# Nanobody design against a Paenibacillaceae SnoaL-like protein

An aspartate stands out in the binding site of this SnoaL-like domain-containing protein from Paenibacillaceae: a charged residue on a strand, in a site rich in aromatic and aliphatic side chains. None of these nanobodies has been made or assayed, and all structures and outcomes are computed.

Target sequence: MMSREMKDMIDSYVQAYNTFDIEGMMSFLHDDITFRNIAGGEITTQTQGIQQFRELAQQSAAMFAVRCQTITGYNMSDNCIEVGITYTGTFAVDLPNGYKSGERLELTGTSKFKIADDKIILIEDYS

Starting nanobody: EVQLVESGGGLVQPGGSLRLSCAASGVTFRNSVMGWFRQAPGKGREFVATHLNSDRIDRTNYADSVKGRFTISRDNAGNSVYLQMNSLRAEDTAVYYCLFSTFKSLNLPILYEYWGQGTQVTVSS

Predicted complex (target, then binder):
Amino acid sequence: MMSREMKDMIDSYVQAYNTFDIEGMMSFLHDDITFRNIAGGEITTQTQGIQQFRELAQQSAAMFAVRCQTITGYNMSDNCIEVGITYTGTFAVDLPNGYKSGERLELTGTSKFKIADDKIILIEDYS
Amino acid sequence: EVQLVESGGGLVQPGGSLRLSCAASGVTFRNSVMGWFRQAPGKGREFVATHLNSDRIDRTNYADSVKGRFTISRDNAGNSVYLQMNSLRAEDTAVYYCLFSTFKSLNLPILYEYWGQGTQVTVSS
């Protein structure tokens, strides 16, 4: 896939994310998608296959009234694109740990995407 | 992996004081909640106190039953949380559990909760 096409795919995925379009997000994903969250060099969360990813995406989306990933930069190579991300979200509900509805979460990090068969087959979040 | 180690429990007379400590390791504590819950024999786990620390929020919350008697605090790095318990009463007798709660992941921000093993506090004449 051309670098321009990969960038457009990731931009469109993020747009679907920011508008709570879960099935729009899934449309970019390979059925065998692997998701990993990596913190301090350790895998802290992993899903395998689109069904597990959808379930986790639905859980995450339900906590927020507004969410926004902003891409801060791109680093592309053969079938791989890494993006810097700033995340902001506003909670839709009170959480059991003490956050309240209307309060804001801010995260910053890097996401790595790999492409196979014109679909996203790997997402790794680094924070 | 996040690990929580509680200490400071023990036997104390009514009106006495104890200080609980919980040391956390494994990750940074930005955008996190640390706190204390307790469980008396035959009862459910009950909220005691939390300290929420995020980029925009620095807030403590207390159960009504402990307000004015208990004080939660953190060290400067946020690696440890403390519960100063004054004017202890028989009804404060419980196992006290440390909570660490945070968000991880950019694509799928999800609430993570970690609990310590508990430390016994017994208030008895």

Numbering is sequential along each chain and follows no antibody scheme. The aspartate is target D125, which hydrogen bonds with S105, L106 and N107 of the binder's CDR3. CDR1 and CDR2 lie along target residues N97 to E106. Each round alters the parent sequence, meaning the best design so far, and is compared with it. Changes come in pairs, so the contribution of either one can only be inferred.

## Round 1: R59I and P109S

With R59I in CDR2 and P109S in CDR3, predicted binding is much weaker. Binder R59 forms a salt bridge with target E103 and a hydrogen bond to the G98 backbone, while binder P109 rests against target F64, Y87 and L107. The variant cannot be placed reliably, but isoleucine has no charge to pair, and serine lacks proline's rigid, nonpolar ring. The parent sequence stays.

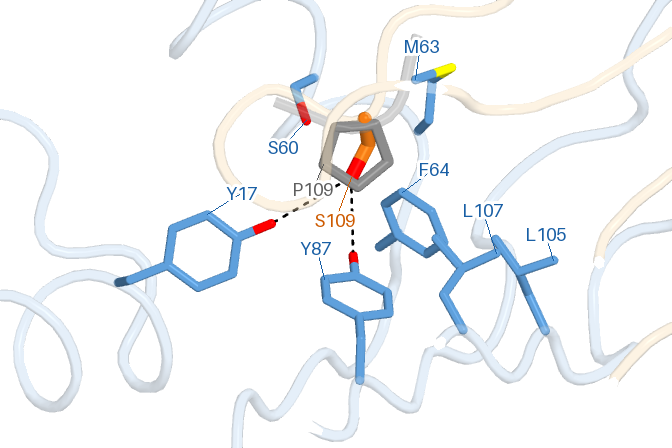
P109S among target residues including F64, Y87 and L107, with the old side chain gray, the new one orange and the target's residues blue. The close-ups each come from a single predicted structure, whose polar contacts are dashed; the text counts only contacts that most of the models share.

## Round 2: N31P and F103H

N31P in CDR1 with F103H in CDR3 is expected to hurt badly, and is dropped. Binder N31 hydrogen bonds to the backbone of target E106, which a proline side chain cannot do. Binder F103 sits among target M63, F91, L95, Y99 and L105, a hydrophobic patch that probably suits polar histidine poorly. No dependable complex emerges.

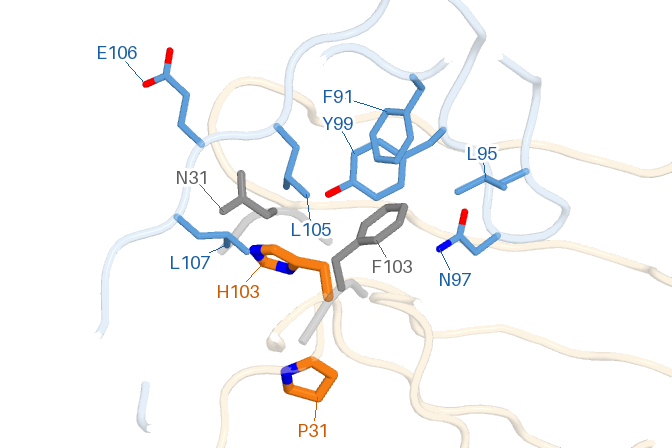
F103H and N31P near target F91, L95, Y99, L105 and E106.

## Round 3: S54A and S101A

The modelled interface deteriorates sharply with S54A in CDR2 and S101A in CDR3, and neither is kept. Binder S54 only grazes target Y99, whereas binder S101 hydrogen bonds to target N97. Losing that bonding hydroxyl is a plausible cause, although the variant's position on the target is uncertain.

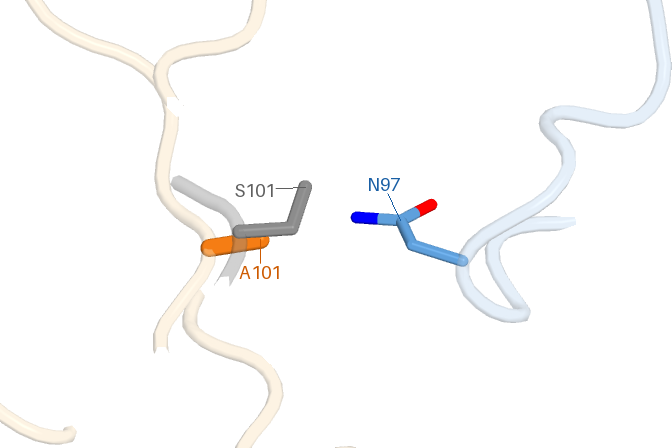
S101A beside target N97.

## Round 4: T28N and I110L

With T28N in CDR1 and I110L in CDR3, predicted binding is stronger. Binder position 28 has no lasting contact before or after. At binder position 110, isoleucine touches target L56, while leucine also reaches Q59 and S60 on the same helix. Branching farther from the backbone may fit this surface better. Both changes enter the parent sequence.

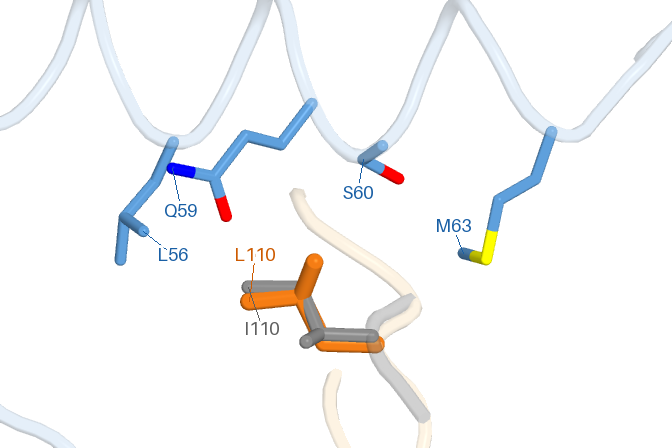
I110L alongside target L56, Q59, S60 and M63.

## Round 5: N107R and Y112L

The CDR3 changes N107R and Y112L make predicted binding far weaker and are discarded. Binder N107 hydrogen bonds to target Y13, S111 and D125, and binder Y112 to target T45. The variant has no trustworthy placement. Arginine could in principle pair with the aspartate, but is probably too long for this polar network, and leucine lacks tyrosine's hydroxyl.

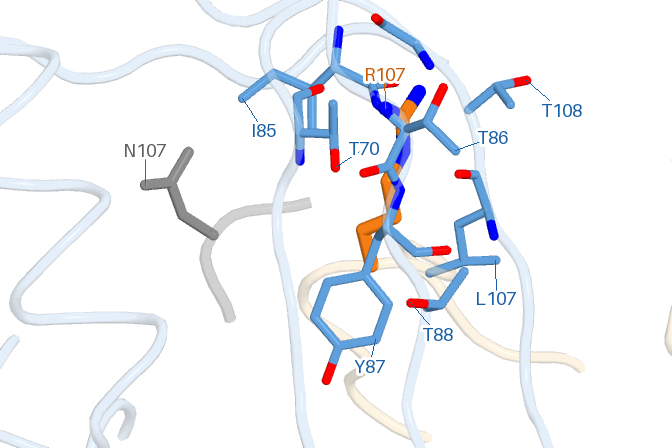
N107R, laid onto the parent's pose, with target I85, Y87, L107 and T108.

## Round 6: N31D and Y112G

N31D and Y112G together are expected to hurt greatly, so the parent sequence stands. Aspartate cannot donate the hydrogen bond that binder N31 gives to the target E106 backbone, and it brings negative charge near that glutamate. Glycine removes the side chain that reaches target T45. These explanations rest on the old contacts, since the new arrangement is unresolved.

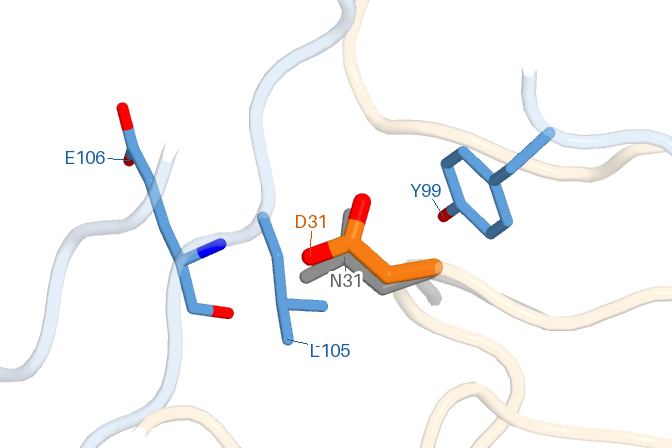
N31D, superimposed on the parent's pose, near target Y99, L105 and E106.

## Round 7: R56F and K104E

With R56F in CDR2 and K104E in CDR3, the modelled interface improves. Binder R56 holds a positive charge close to target R104, whereas phenylalanine lies along target R104, L105 and E106 without that repulsion. Binder K104 hardly meets the target, but glutamate contacts and hydrogen bonds to target T44. The backbone of binder N31 also gains a bond to target Y99. Either change could be responsible, and both are carried forward.

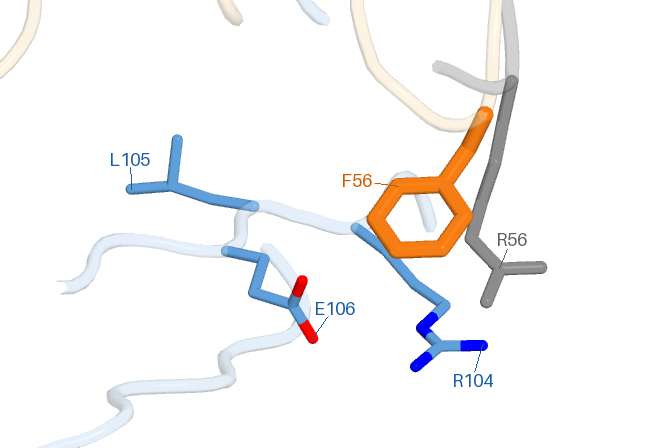
R56F against target R104, L105 and E106.

## Round 8: V33Q and L106D

V33Q in CDR1 and L106D in CDR3 leave predicted binding much weaker. Glutamine adds a hydrogen bond to the target N97 backbone but gives up valine's contact with target Y99. Aspartate bonds to the backbone of target T108 and G109, yet loses leucine's contact with target I85 and its backbone bonds to target Q69 and D125. Binder N107 also loses a bond to target D125. An acid so near that aspartate probably unsettles the loop. The pair is dropped.

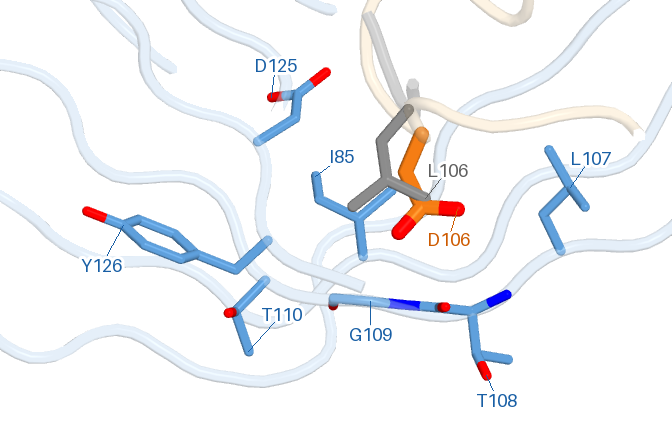
L106D among target I85, L107, T108, G109 and D125.

## Round 9: R59H and L110W

Under R59H and L110W, the modelled interface deteriorates severely. Histidine hydrogen bonds to target E103, but the salt bridge and the bond to target G98 disappear. Tryptophan only brushes target Q59 and M63, which suggests it is too bulky to settle against the helix as leucine does. Neither change is retained.

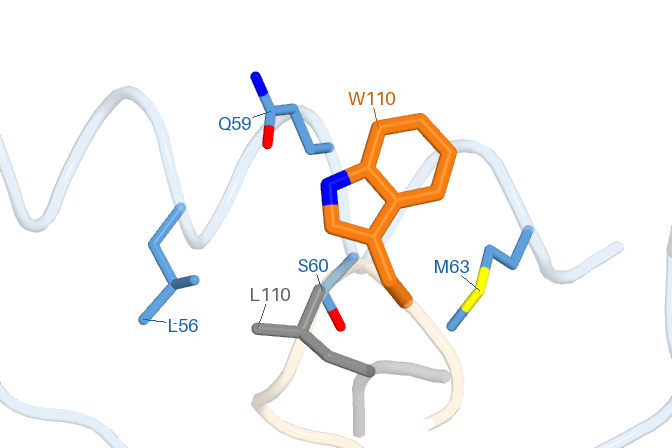
L110W beside target L56, Q59, S60 and M63.

## Round 10: I57W and L106R

I57W in CDR2 with L106R in CDR3 is expected to hurt, and is set aside. Tryptophan touches target E103 just as isoleucine does. Arginine preserves most of leucine's contacts, but binder N107 loses its backbone bond to target Y17, and binder P109 parts from target L107. Accommodating a long, charged side chain may displace its neighbours.

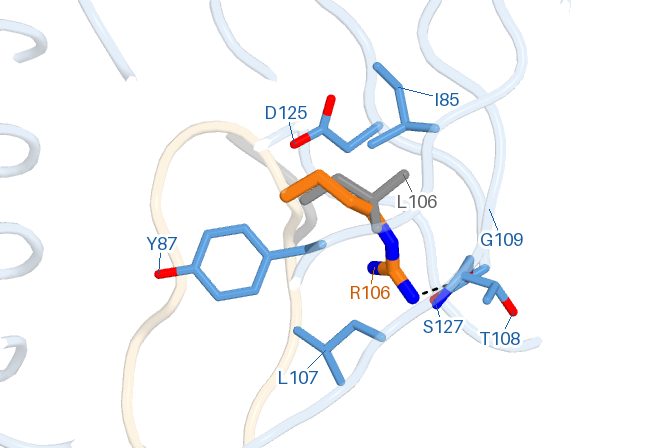
L106R with target I85, Y87, L107 and D125.

## Round 11: D55H and F56W

Predicted binding is essentially unchanged by D55H and F56W in CDR2. Histidine removes a negative charge near target E106 but finds no steady partner. Tryptophan covers target R104, L105 and E106 as phenylalanine does, so either ring seems acceptable. The parent sequence keeps D55 and F56.

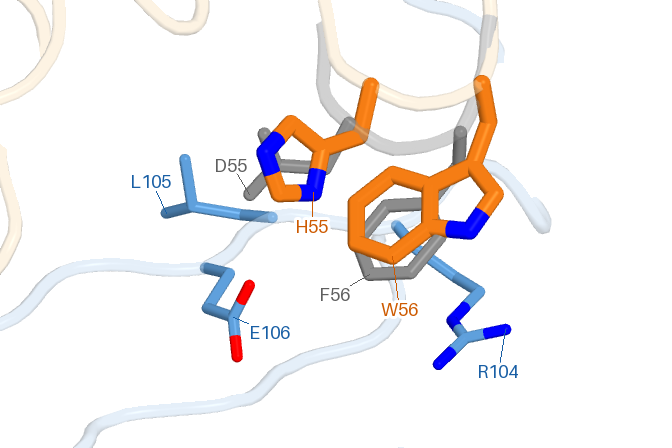
F56W and D55H next to target R104, L105 and E106.

## Round 12: L52M and S105D

With L52M in CDR2 and S105D in CDR3, predicted binding is weaker. Methionine keeps the contact with target Y99 and adds G98. Aspartate replaces serine's hydrogen bond to target D125 with a close approach of like charges. That repulsion probably outweighs the new backbone bonds from binder L108 to target Y17 and S60. Both changes are left behind.

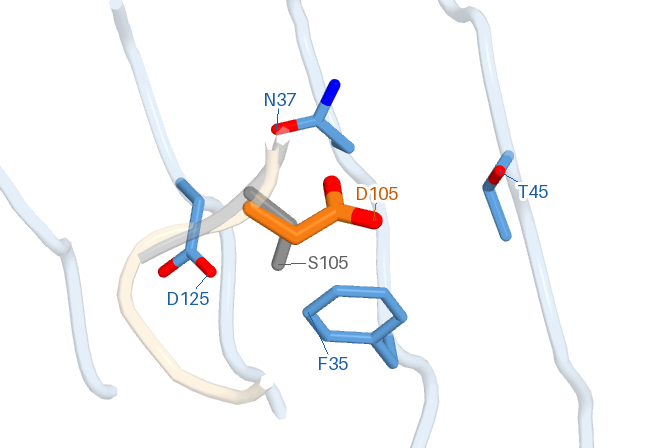
S105D near target F35, N37, T45 and D125.

## Round 13: F103I and E104M

The CDR3 changes F103I and E104M are expected to help, and they join the parent sequence. Isoleucine still meets target M63, F91, Y99 and L105, though no longer L95 or L107. Methionine stays against target T44 without glutamate's hydrogen bond. Binder L106 gains a backbone bond to target Y17, while binder N31 and S105 lose theirs to target Y99 and N37. These contacts do not readily explain the gain.

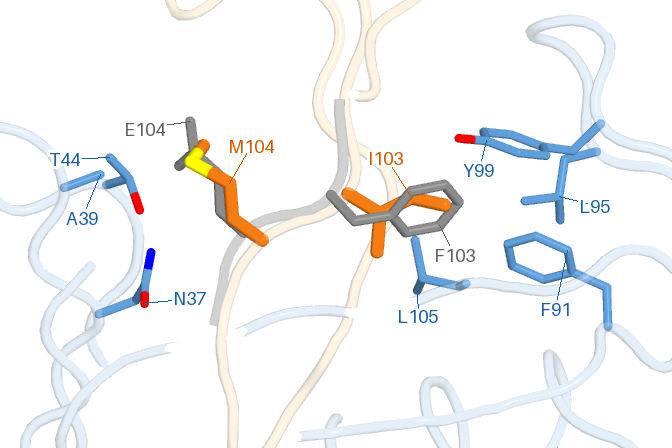
F103I and E104M with target T44, F91, L95, Y99 and L105.

## Round 14: R59H and Y114N

The modelled interface deteriorates with R59H in CDR2 and Y114N in CDR3, so the parent sequence stays. Histidine again offers only a hydrogen bond to target E103 in place of the salt bridge. Asparagine loses tyrosine's faint contact with target T44, and nearby binder Y112 loses its bond to target T45. Either loss may matter.

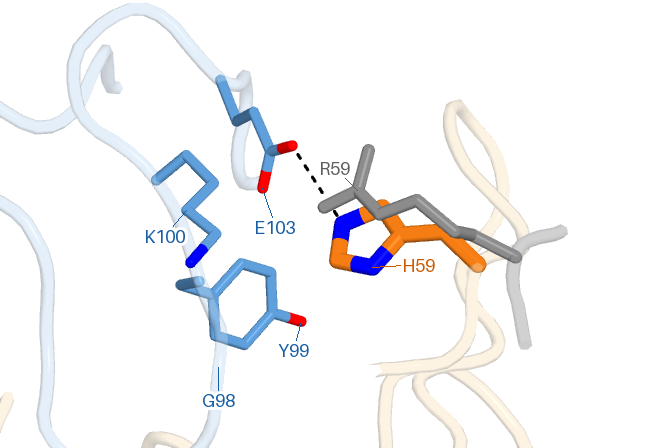
R59H beside target G98, Y99, K100 and E103.

## Round 15: F56I and L108F

F56I in CDR2 and L108F in CDR3 weaken predicted binding and are not kept. Isoleucine misses target L105, which the ring reaches. Phenylalanine retains leucine's contacts with target F35, F53, L56 and A57 and adds S60, but binder N107 loses touch with target I123. The extra bulk may shift the loop.

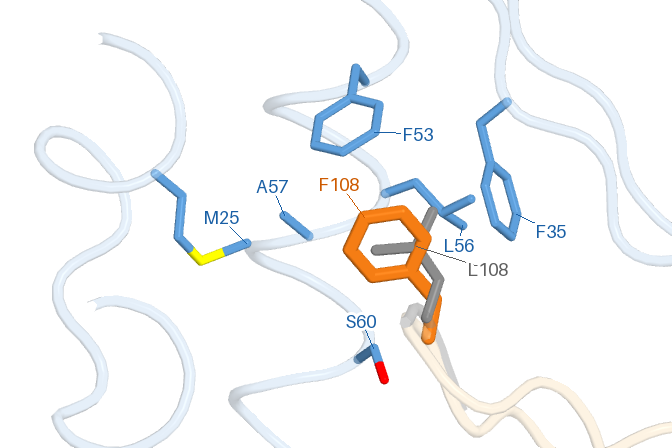
L108F among target F35, F53, L56, A57 and S60.

## Round 16: V33R and R59D

V33R with R59D is expected to hurt substantially, and is discarded. Binder R33 makes hydrogen bonds to the backbone of target N97 and G98, where valine simply leans on N97. Binder D59, however, turns the salt bridge with target E103 into a meeting of negative charges, a likely source of the loss.

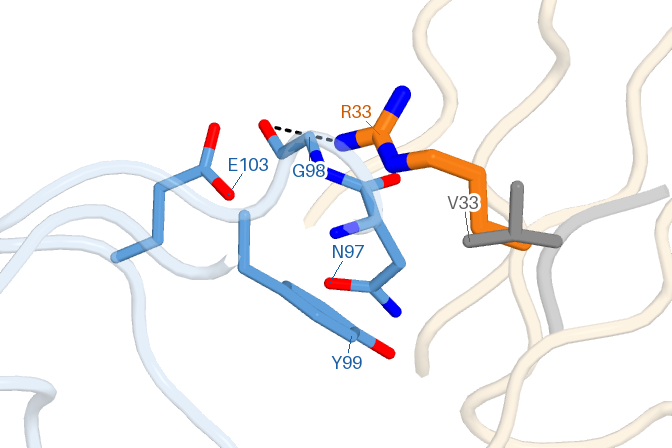
V33R near target N97, G98, Y99 and E103.

## Round 17: F56P and Y112L

After F56P and Y112L, predicted binding is weaker. Proline gives up the ring's contacts with target R104, L105 and E106, and binder I57 separates from target Y99. Leucine only skims target T44 and T45, without tyrosine's hydrogen bond. Both losses plausibly contribute, and the parent sequence stands.

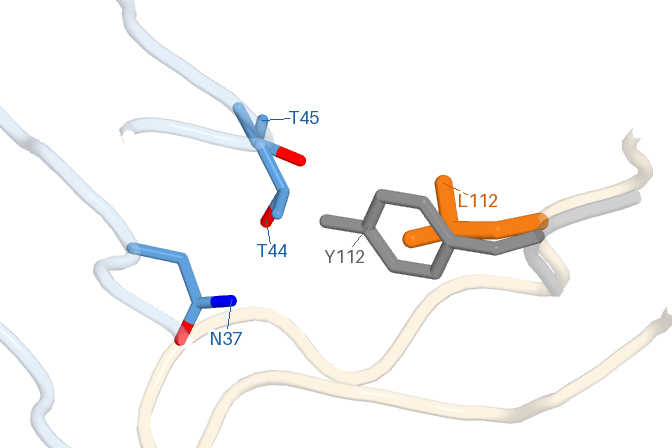
Y112L beside target N37, T44 and T45.

## The design with T28N, R56F, F103I, K104M and I110L

The best design comes from round 13 and includes the changes from rounds 4 and 7, with position 104 passing through glutamate to methionine. Its predicted binding is far stronger than that of the starting nanobody, and its interface is modelled with confidence.

Final sequence: EVQLVESGGGLVQPGGSLRLSCAASGVNFRNSVMGWFRQAPGKGREFVATHLNSDFIDRTNYADSVKGRFTISRDNAGNSVYLQMNSLRAEDTAVYYCLFSTIMSLNLPLLYEYWGQGTQVTVSS

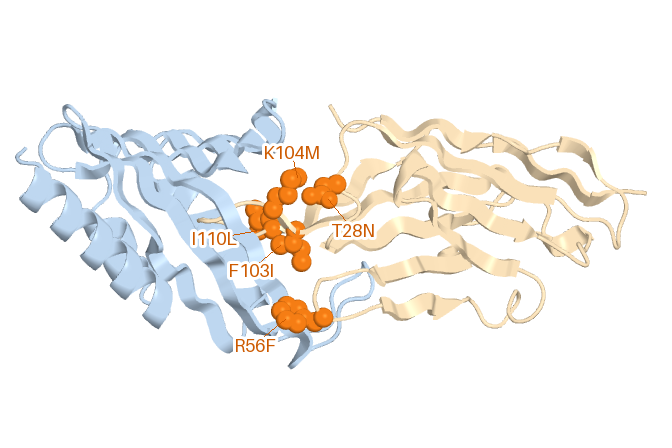
The whole final complex, with the target pale blue, the binder pale orange and the side chains that differ from the start as orange spheres.

## What this target wants from a binder

The predictions favor a CDR3 that meets target D125 with small, neutral hydrogen bonding side chains, binder S105 and N107. Around them they favor moderately sized nonpolar residues: binder I103, L106, L108, P109 and L110. Binder S101 and Y112 supply hydroxyls for target N97 and T45. In CDR2, they favor arginine at position 59 opposite target E103, and an aromatic ring at position 56 across target R104 to E106.

With the caution that every change comes with a partner, the predictions argue against an acid at binder position 105, either charge at 106, and larger side chains at 107, 108 or 110. They also disfavor polar replacements at binder positions 33, 103 and 109, proline or aspartate at 31, and giving up binder R59, S101 or Y112.